Engineer: What catches my eye on this target, the DUF982 domain-containing protein from Achromobacter, is a tryptophan in a helix, sitting within a mostly greasy site. Here is the target's sequence, which may be one domain of the protein: MRSIPHADAIAFRGQLASFEFPSTARDARQAARTWFEAAPDMSPAQYRDQLFIEHCKGKADSPLERRIRRDAFKQAFALAMGHIVVEEARLHALPA
The binder is a nanobody, and its starting sequence is: EVQLVESGGGLVQAGGSLRLSCVASGIDFEDDAFAWYRQPPGNERDWVATIMDDWTHEADSVKGRFTVSRDNAKNTLYLQMNSLEPEDTATYYCWDFDHRIWGQGTLVTVSS

Predicted structure:
């Protein structure tokens, strides 16, 4: 593994934070869909956090990587929840 | 009975600001996740922002201008709207994910 110069390391970490976890975003979107469709007897935040723990099984994250992954999971979950409701609103007439 | 009531809409000039409120009753407000949506005239309802616990996420179209927040002591959800543009003209609705209910909406009109 070649070393990364300091300035490049900062830019690289910025890109890593934005793009490093595509499976995390995918799992978060799946979790949001499942919560919405199955209506489990728990809040969306509780379900999101439970599924994040499951998502992280077997991953050897540093504390920083785990924090970034958690933020990515939460962001993708919230975004997916917002879009699912728009899809449902489009399919069903909603009160004004 | 669970109800959501939006307020704070009105007529504002472009570049102005408004703060919308959504007061919830009949629920454990602190536990629920909420979102703001808007429906521009003649268009579909669009997502604006979501709040779950302390986590918030705003749509790209409003990021940096709109901020969602909550006051659990008042059972109230807020949407602070700054740097308003005519394209922000819409009826704004709050949504409770846990109870799957809409408020009645509050109209925001942004004039150029």
């Amino acid at each position: 593994m070649r070393s990364i110069p300091h300035a490049d390391a900062i830019a690289f970490r910025g890109q890593l934070a934005s793009f490093e976890f595509p499976s995390t975003a995918r799992d978060a979107r799946q979790a949001a869909r499942t919560w919405f469709e199955a209506a489990p007897d728990m809040s969306p935040a509780q379900y999101r956090d439970q599924l994040f723990i499951e998502h992280c099984k077997g991953k050897a994250d540093s504390p920083l990587e785990r924090r970034i992954r958690r933020d990515a999971f939460k962001q993708a979950f919230a975004l997916a929840m917002g879009h699912i409701v728009v899809e449902e609103a489009r399919l069903h007439a909603l009160p004004a | 009975e669970v109800q959501l009531v939006e307020s704070g809409g009105g007529l504002v000039q472009a570049g102005g600001s408004l703060r919308l409120s959504c007061v919830a009753s009949g629920i454990d407000f602190e536990d629920d996740a909420f979102a703001w949506y808007r429906q521009p005239p003649g268009n579909e309802r669009d997502w604006v922002a979501t709040i779950m616990d302390d986590w918030t996420h705003e749509a790209d179209s409003v990021k940096g201008r709109f901020t969602v927040s909550r006051d659990n002591a008042k059972n109230t959800l807020y949407l602070q709207m700054n740097s308003l543009e005519p394209e922000d003209t819409a009826t704004y609705y709050c949504w409770d994910f846990d109870h799957r209910i809409w408020g009645q909406g509050t109209l925001v009109t942004v004039s150029s």
What is the nanobody doing around that tryptophan?

Analyst: The tryptophan is W35. In the starting model, F97 in the nanobody's CDR3 lies against it and also against the target's M81 and V85. Next to it, R100, also in CDR3, hydrogen-bonds to the backbone of the target's F36. CDR2 covers another stretch: M52 on P44, A45, F77 and M81, D53 by R48, and W55 on D71, K74 and Q75. Numbering simply runs along each chain, not by an antibody scheme. Both the structures and the binding outcomes here come from computation; no experiment stands behind them.

Engineer: Then CDR2 first. The mutation is D53E. In the working design, D53 touches the target's A45 and forms a salt bridge with R48, though D49, another acid, is close by. In what direction, if any, would D53E move binding to the target?

Analyst: No clear direction; predicted binding stays about where it is, so the working design keeps D53. E53 still rests on A45 and still has D49 nearby, but the salt bridge with R48 is absent from the model. A likely reason for the small effect is that glutamate keeps the negative charge in R48's neighborhood.

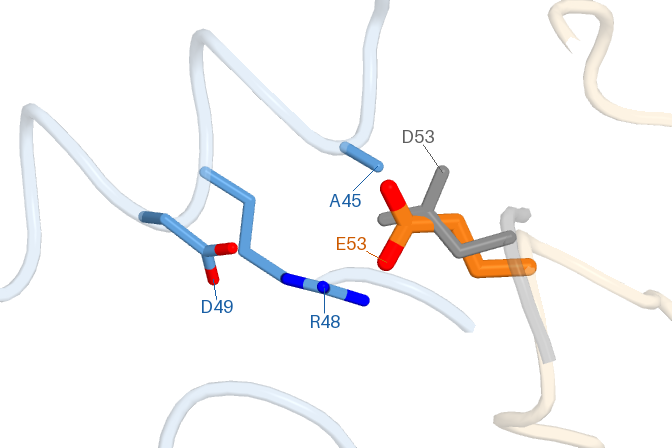
D53E on the binder, with the old side chain in gray, the new one in orange and the target's A45, R48 and D49 in blue. Each close-up shows one of several predicted models, with close polar atoms joined by dashes; some don't hold up in repeat predictions, and the text doesn't count them.

Engineer: Same position, different chemistry: D53H. The residue being replaced is again the aspartate that touches A45 and pairs with R48. Does D53H weaken binding?

Analyst: Yes, it is predicted to, so D53 stays. H53 makes only slight contact with the target's A45, and nothing links it to R48. Histidine carries no negative charge to offer that arginine, which probably explains why it fares worse than either acid.

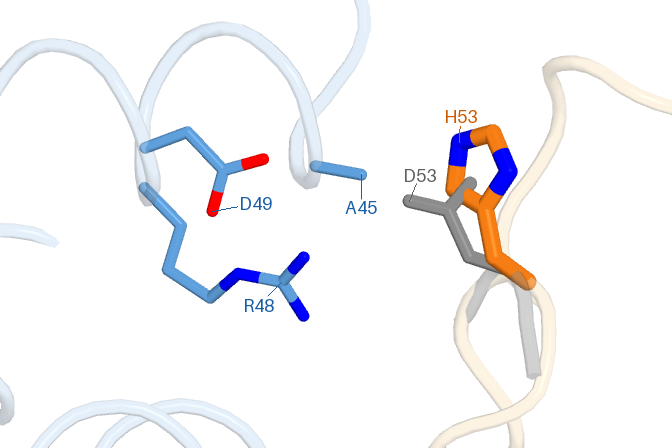
D53H on the binder, beside the target's A45, R48 and D49.

Engineer: Now to CDR3 and the residue on the tryptophan. The mutation is F97S, and F97 covers W35, M81 and V85 on the target. Would the F97S variant be a stronger or a weaker candidate for binding the target?

Analyst: Weaker, it seems, and by a large margin in the predictions. The working design is unchanged. The model no longer places the variant on the site with any confidence, so there are no new contacts to read. Serine is small and polar, and presumably can't cover the hydrophobic surface that the phenylalanine ring covers.

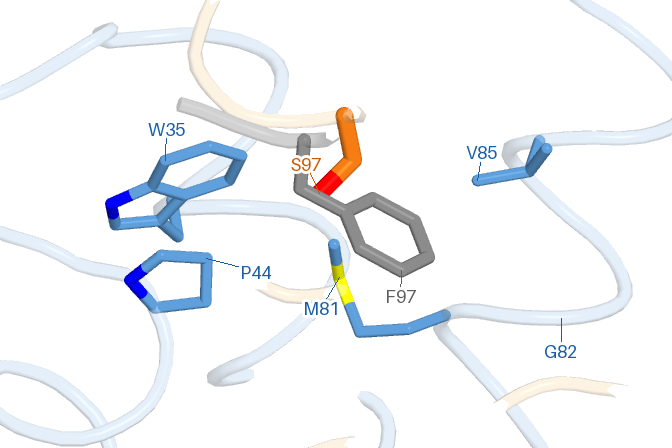
F97S on the binder, facing the target's W35, P44, M81, G82 and V85.

Engineer: Next, two mutations together in CDR3: F97P and D98Q. F97 has the contacts just described, and D98 beside it rests on the target's P44. Would the pair help or hurt the interaction with the target?

Analyst: Hurt, and badly, by prediction. Neither mutation is carried forward. Again the model gives no dependable placement, so the contacts of P97 and Q98 are unknown. Proline has no aromatic ring to replace phenylalanine's, which may be part of the trouble, but this design can't divide the blame between the two changes.

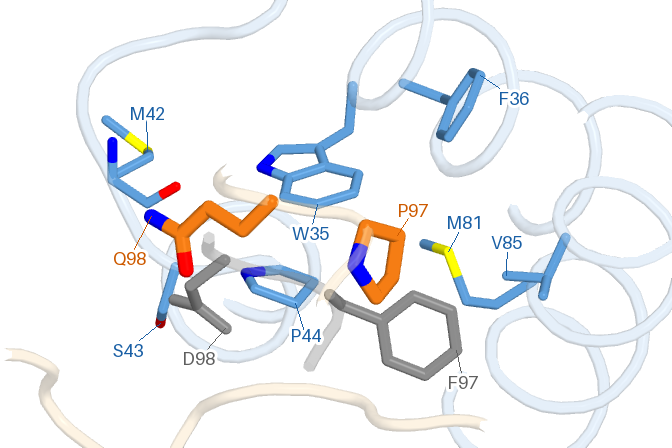
F97P and D98Q on the binder, near the target's W35, F36, M42, S43, P44, M81 and V85.

Engineer: Another pair: F97N with R100I. F97 is still the residue on W35, M81 and V85, while R100 lies against F36 and hydrogen-bonds to its backbone. Describe the binding consequence of this variant.

Analyst: Decline. The predicted loss is large, and the working design keeps both F97 and R100. No reliable pose comes out for the variant. Asparagine gives up the aromatic ring and isoleucine gives up the hydrogen bond, so either could be responsible; the pair alone doesn't say which.

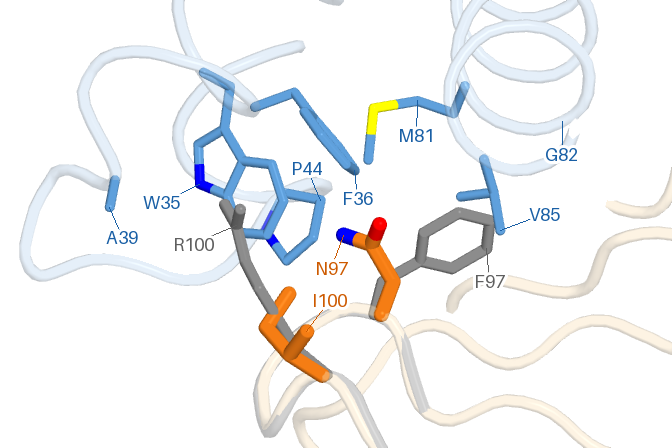
F97N and R100I on the binder, laid onto the earlier design's pose, with the target's W35, F36, A39, P44, M81, G82 and V85.

Engineer: Back to CDR2, with W55R. W55 is a large aromatic residue lying over the target's D71, K74 and Q75. Is the W55R variant an improvement over the working design for binding the target?

Analyst: Yes, a plain improvement by prediction, so W55R is carried forward. R55 forms a salt bridge with the target's D71 and lies along K74, although that puts two positive charges close together. Some contacts disappear elsewhere: T50 with A78, M52 with M81, and H57 with L79. The likeliest gain is the charge pairing with D71, which tryptophan couldn't provide.

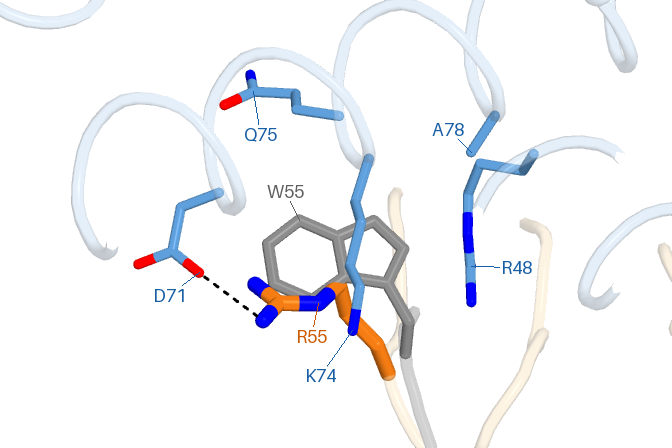
W55R on the binder, near the target's R48, D71, K74, Q75 and A78.

Engineer: With R55 in place, consider R100Q. In this working design, R100 rests on F36 and hydrogen-bonds to the backbone of both W35 and F36. In what direction, if any, would R100Q move binding to the target?

Analyst: Downward, and far, according to the predictions. R100 stays. The model can't settle on a credible pose for the variant. Glutamine is polar and could still hydrogen-bond in principle, but it is shorter than arginine and uncharged, which may be why it can't stand in.

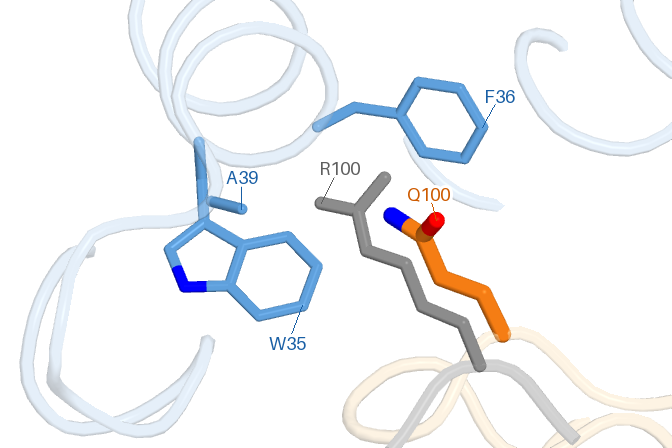
R100Q on the binder, next to the target's W35, F36 and A39.

Engineer: R100I came up earlier as half of a pair. Here it is alone, replacing the same arginine with its hydrogen bonds to the W35 and F36 backbone. Does R100I weaken binding?

Analyst: Yes, it does, severely in the predictions, and the working design is unchanged. No trustworthy pose remains. Isoleucine's side chain has no polar group to replace those hydrogen bonds. This also informs the earlier pair: R100I alone is enough for a large predicted loss, while the effect of F97N is still unresolved.

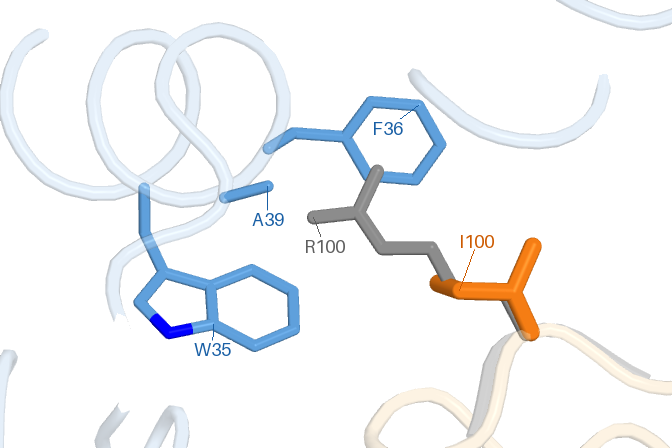
R100I on the binder, laid onto the earlier design's pose, with the target's W35, F36 and A39.

Engineer: Now D53Q and F97H together. D53 has its salt bridge with R48, with D49 close by, and F97 now lies against M81 and V85. Would this variant be a stronger or a weaker candidate for binding the target?

Analyst: Weaker, it seems, and the predicted drop is large. Both original residues stay. The model has no confident placement for either new side chain. Glutamine removes the negative charge near R48, and histidine is smaller and more polar than phenylalanine. Either loss could matter, and the two can't be separated here.

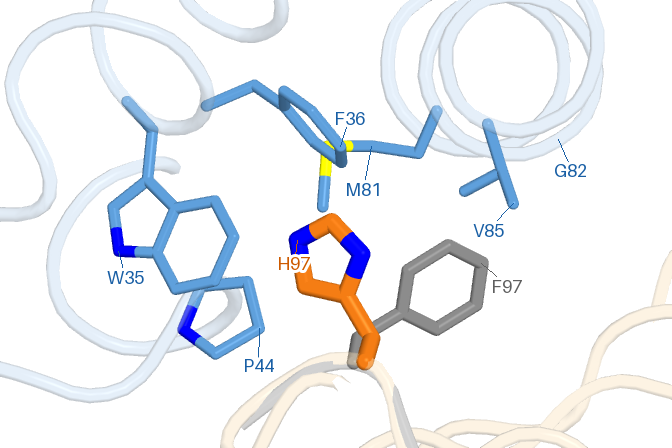
F97H on the binder, laid onto the earlier design's pose, facing the target's W35, F36, P44, M81, G82 and V85.

Engineer: Still in CDR2, H57Y. H57 touches the target's Q75 and A78. Would H57Y help or hurt the interaction with the target?

Analyst: Help. The predicted gain is plain, and Y57 joins R55 in the working design. Y57 keeps Q75 and A78 and adds K74, while F97 over in CDR3 picks up contact with F36. Tyrosine's larger ring probably covers more of this surface than histidine's does.

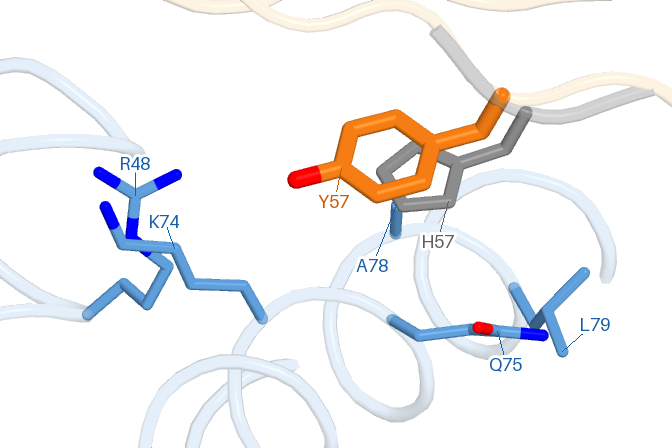
H57Y on the binder, near the target's R48, K74, Q75, A78 and L79.

Engineer: If a tyrosine works there, what about R100Y? R100 now lies against both W35 and F36 and keeps its hydrogen bonds to their backbone. Describe the binding consequence of the R100Y variant.

Analyst: Decline. It is a steep one in the predictions, so R100 stays. The variant has no pose worth reading. Tyrosine is bulky and has a polar group, so bulk and some polarity don't seem to be enough; what it lacks is arginine's positive charge and long, flexible chain.

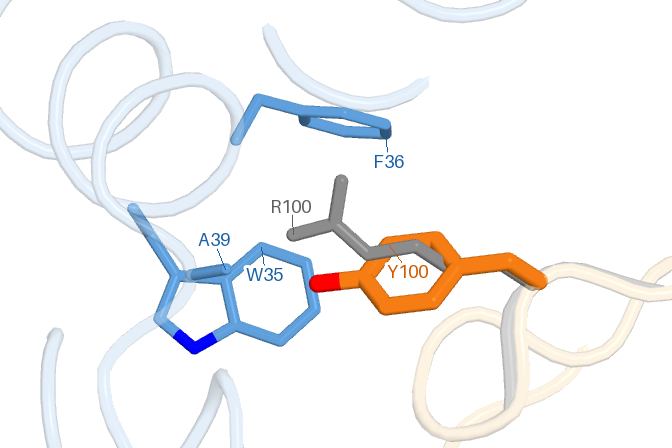
R100Y on the binder, laid onto the earlier design's pose, with the target's W35, F36 and A39.

Engineer: D98 has only been changed alongside F97 so far. Take D98T alone, where D98 rests on the target's P44. Is the D98T variant an improvement over the working design for binding the target?

Analyst: No, it's on par in the predictions, and D98 is kept. T98 makes only light contact with W35, S43 and P44, and F97 shifts from F36 to W35. D98 has no charge partner in the model, which may be why losing its charge costs so little.

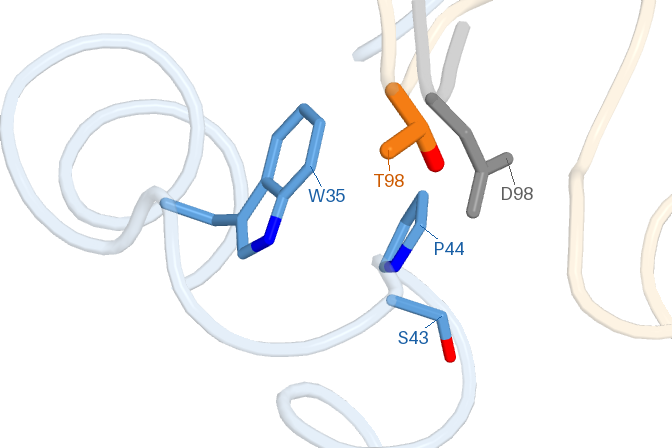
D98T on the binder, near the target's W35, S43 and P44.

Engineer: Two CDR2 mutations now: D53E again, with Y57V. D53 pairs with R48 near D49, and Y57 covers K74, Q75 and A78. In what direction, if any, would the pair move binding to the target?

Analyst: Upward, plainly, by prediction. Both mutations are carried forward, giving E53, R55 and V57. E53 keeps the salt bridge with R48, and V57 sits on A78 and L79. Elsewhere, D46 gains a salt bridge with R90, W47 reaches H83, and R55 adds a hydrogen bond to Q75 and is no longer flagged for crowding K74's charge. F97 loses F36. Valine is a small hydrophobic residue that suits A78 and L79, but Y57V is never tested alone, so the credit belongs to the pair.

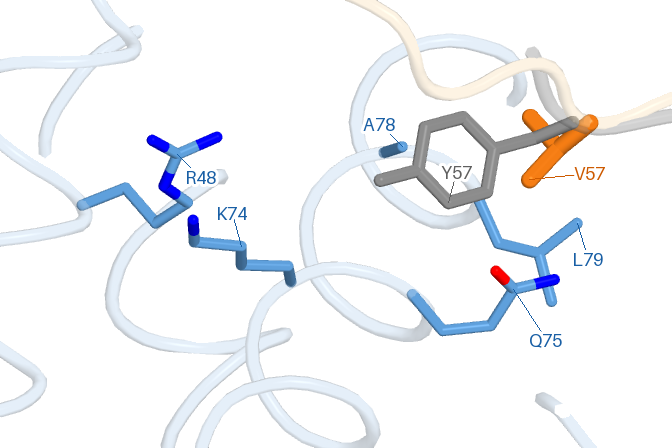
Y57V on the binder, near the target's R48, K74, Q75, A78 and L79.

Engineer: Then two in CDR3: W95F and F97M. W95 sits on the target's V85, and F97 on M81 and V85. Does this variant weaken binding?

Analyst: Yes, it is predicted to, though the model still places it on the site. The working design is unchanged. F95 keeps V85, but M97 reaches only M81. R100 also loses its contacts with W35, including the backbone hydrogen bond, while W102 gains A89. Methionine is hydrophobic but not aromatic, which may matter at 97, though W95F could contribute as well.

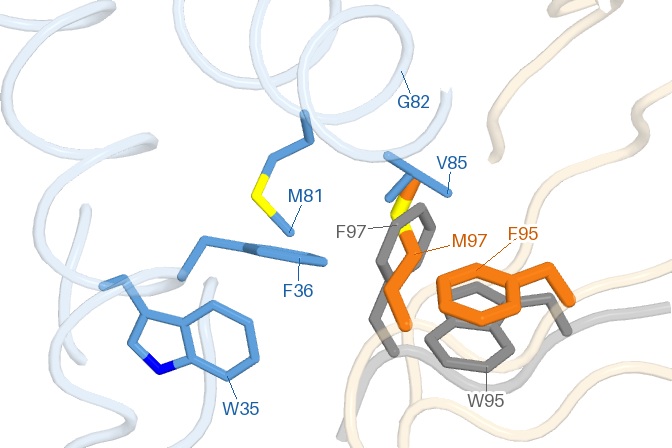
F97M and W95F on the binder, near the target's W35, F36, M81, G82 and V85.

Engineer: Back to the arginine, with R100S. R100 now rests on W35, F36 and A39, with hydrogen bonds to the backbone of the first two. Would the R100S variant be a stronger or a weaker candidate for binding the target?

Analyst: Weaker, it seems, and by a wide predicted margin. R100 stays, and no usable pose appears for the variant. Serine is polar but very short, so it probably can't replace arginine's reach.

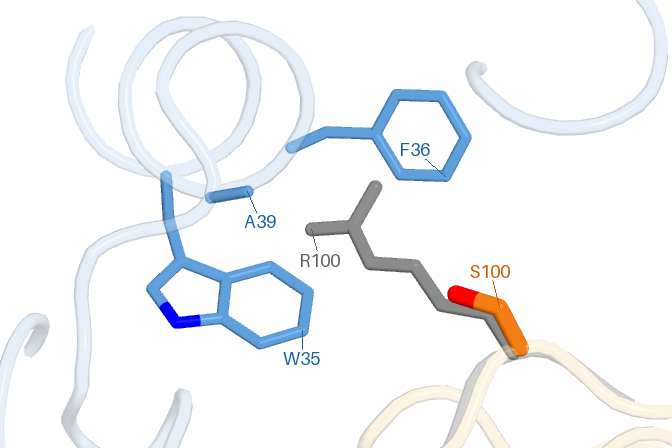
R100S on the binder, laid onto the earlier design's pose, with the target's W35, F36 and A39.

Engineer: CDR2 has changed since R100I was last considered. With E53 and V57 in place, and R100 holding the same contacts on W35, F36 and A39, would R100I help or hurt the interaction with the target?

Analyst: Hurt, again heavily in the predictions, and again without a dependable pose. The working design keeps R100. The altered CDR2 doesn't compensate, which fits the idea that a purely hydrophobic side chain can't replace those hydrogen bonds.

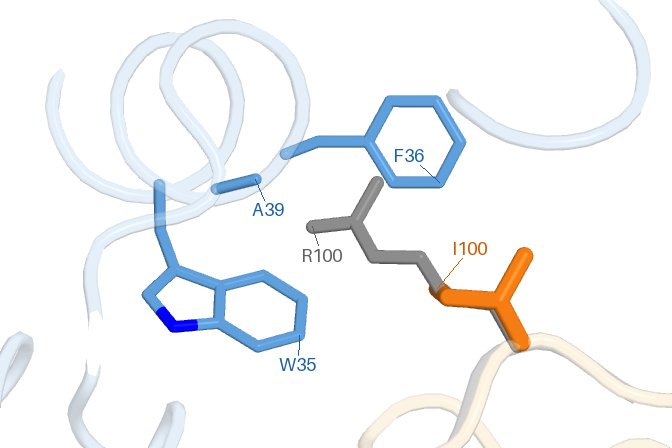
R100I on the binder, in the updated design and laid onto the earlier pose, with the target's W35, F36 and A39.

Engineer: A smaller hydrophobic residue, then: R100V, replacing the same arginine and the same contacts. Describe the binding consequence of the R100V variant.

Analyst: Decline. The predicted loss is large once more, R100 remains, and the model finds no convincing placement. Valine, like isoleucine, has no polar side-chain group for the backbone of W35 and F36.

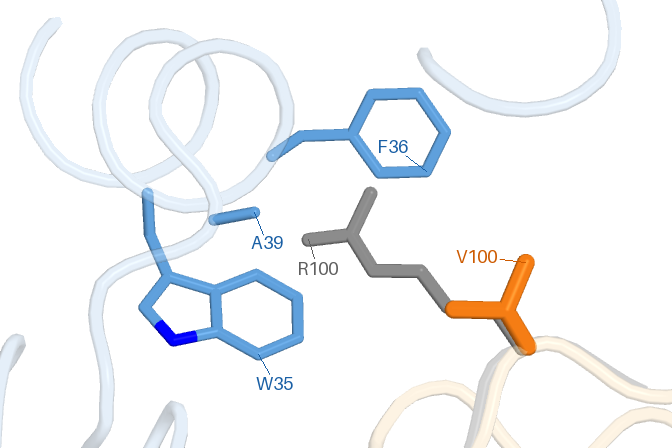
R100V on the binder, laid onto the earlier design's pose, with the target's W35, F36 and A39.

Engineer: And F97Y, which keeps an aromatic ring where F97 sits on M81 and V85. Is the F97Y variant an improvement over the working design for binding the target?

Analyst: No, it's on par by prediction, so F97 stays. Y97 holds M81 and V85, adds W35, and hydrogen-bonds to the backbone of M81 and G82. The similar ring probably explains why nothing is lost; the contacts don't explain why the additions bring no predicted gain.

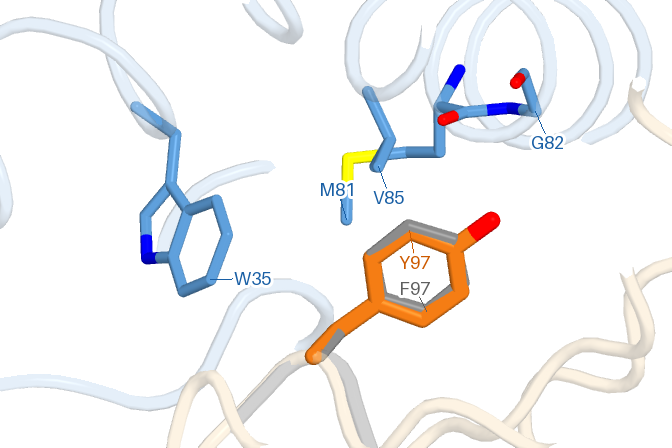
F97Y on the binder, facing the target's W35, M81, G82 and V85.

Engineer: So which design comes out on top overall?

Analyst: The one carrying D53E, W55R and H57V, since position 57 passes through tyrosine on its way to valine. It is predicted to bind far better than the start, and its modelled interface is confident. Its sequence is: EVQLVESGGGLVQAGGSLRLSCVASGIDFEDDAFAWYRQPPGNERDWVATIMEDRTVEADSVKGRFTVSRDNAKNTLYLQMNSLEPEDTATYYCWDFDHRIWGQGTLVTVSS

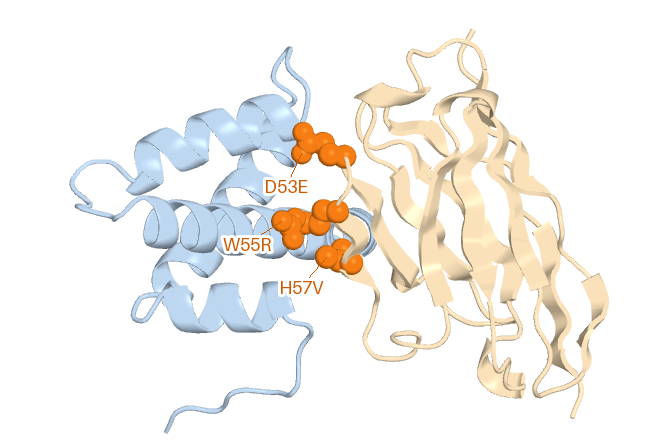
The whole final complex, with the target in pale blue, the binder in pale orange and the side chains that differ from the start as orange spheres.

Engineer: What does this target want from a binder, then?

Analyst: In CDR3, the predictions favor an arginine at 100, reaching the backbone of the target's W35 and F36. Glutamine, serine, tyrosine, isoleucine and valine all fare far worse there, so neither polarity nor bulk alone is enough. At 97 they favor a large aromatic residue against M81 and V85: phenylalanine and tyrosine look equivalent, and serine alone is very costly. Proline, asparagine, histidine and methionine also appear in losing designs, but always with a second mutation, so the case against them is less certain.

Engineer: And in CDR2?

Analyst: An acid at 53, near R48. Aspartate and glutamate rank alike when swapped alone, histidine is worse, and glutamine is seen only in a losing pair. At 55, arginine is favored over tryptophan, probably because it can pair with D71. At 57, tyrosine is favored over histidine, and valine does well on A78 and L79, though only together with D53E.

Engineer: Where is there room to change things, and what should a designer avoid?

Analyst: Position 98 looks tolerant, since threonine does as well as aspartate. W95 sits on V85, but its only replacement comes with F97M, so its own importance is open. The framework also contributes in the final model: Y37 on G82, V85 and V86, W47 on L79, G82 and H83, and E44 and D46 as acids pairing with R90. None of those is tested by mutation. Above all, the predictions advise against replacing R100 or putting a small polar residue at 97, and against giving up the negative charge at 53.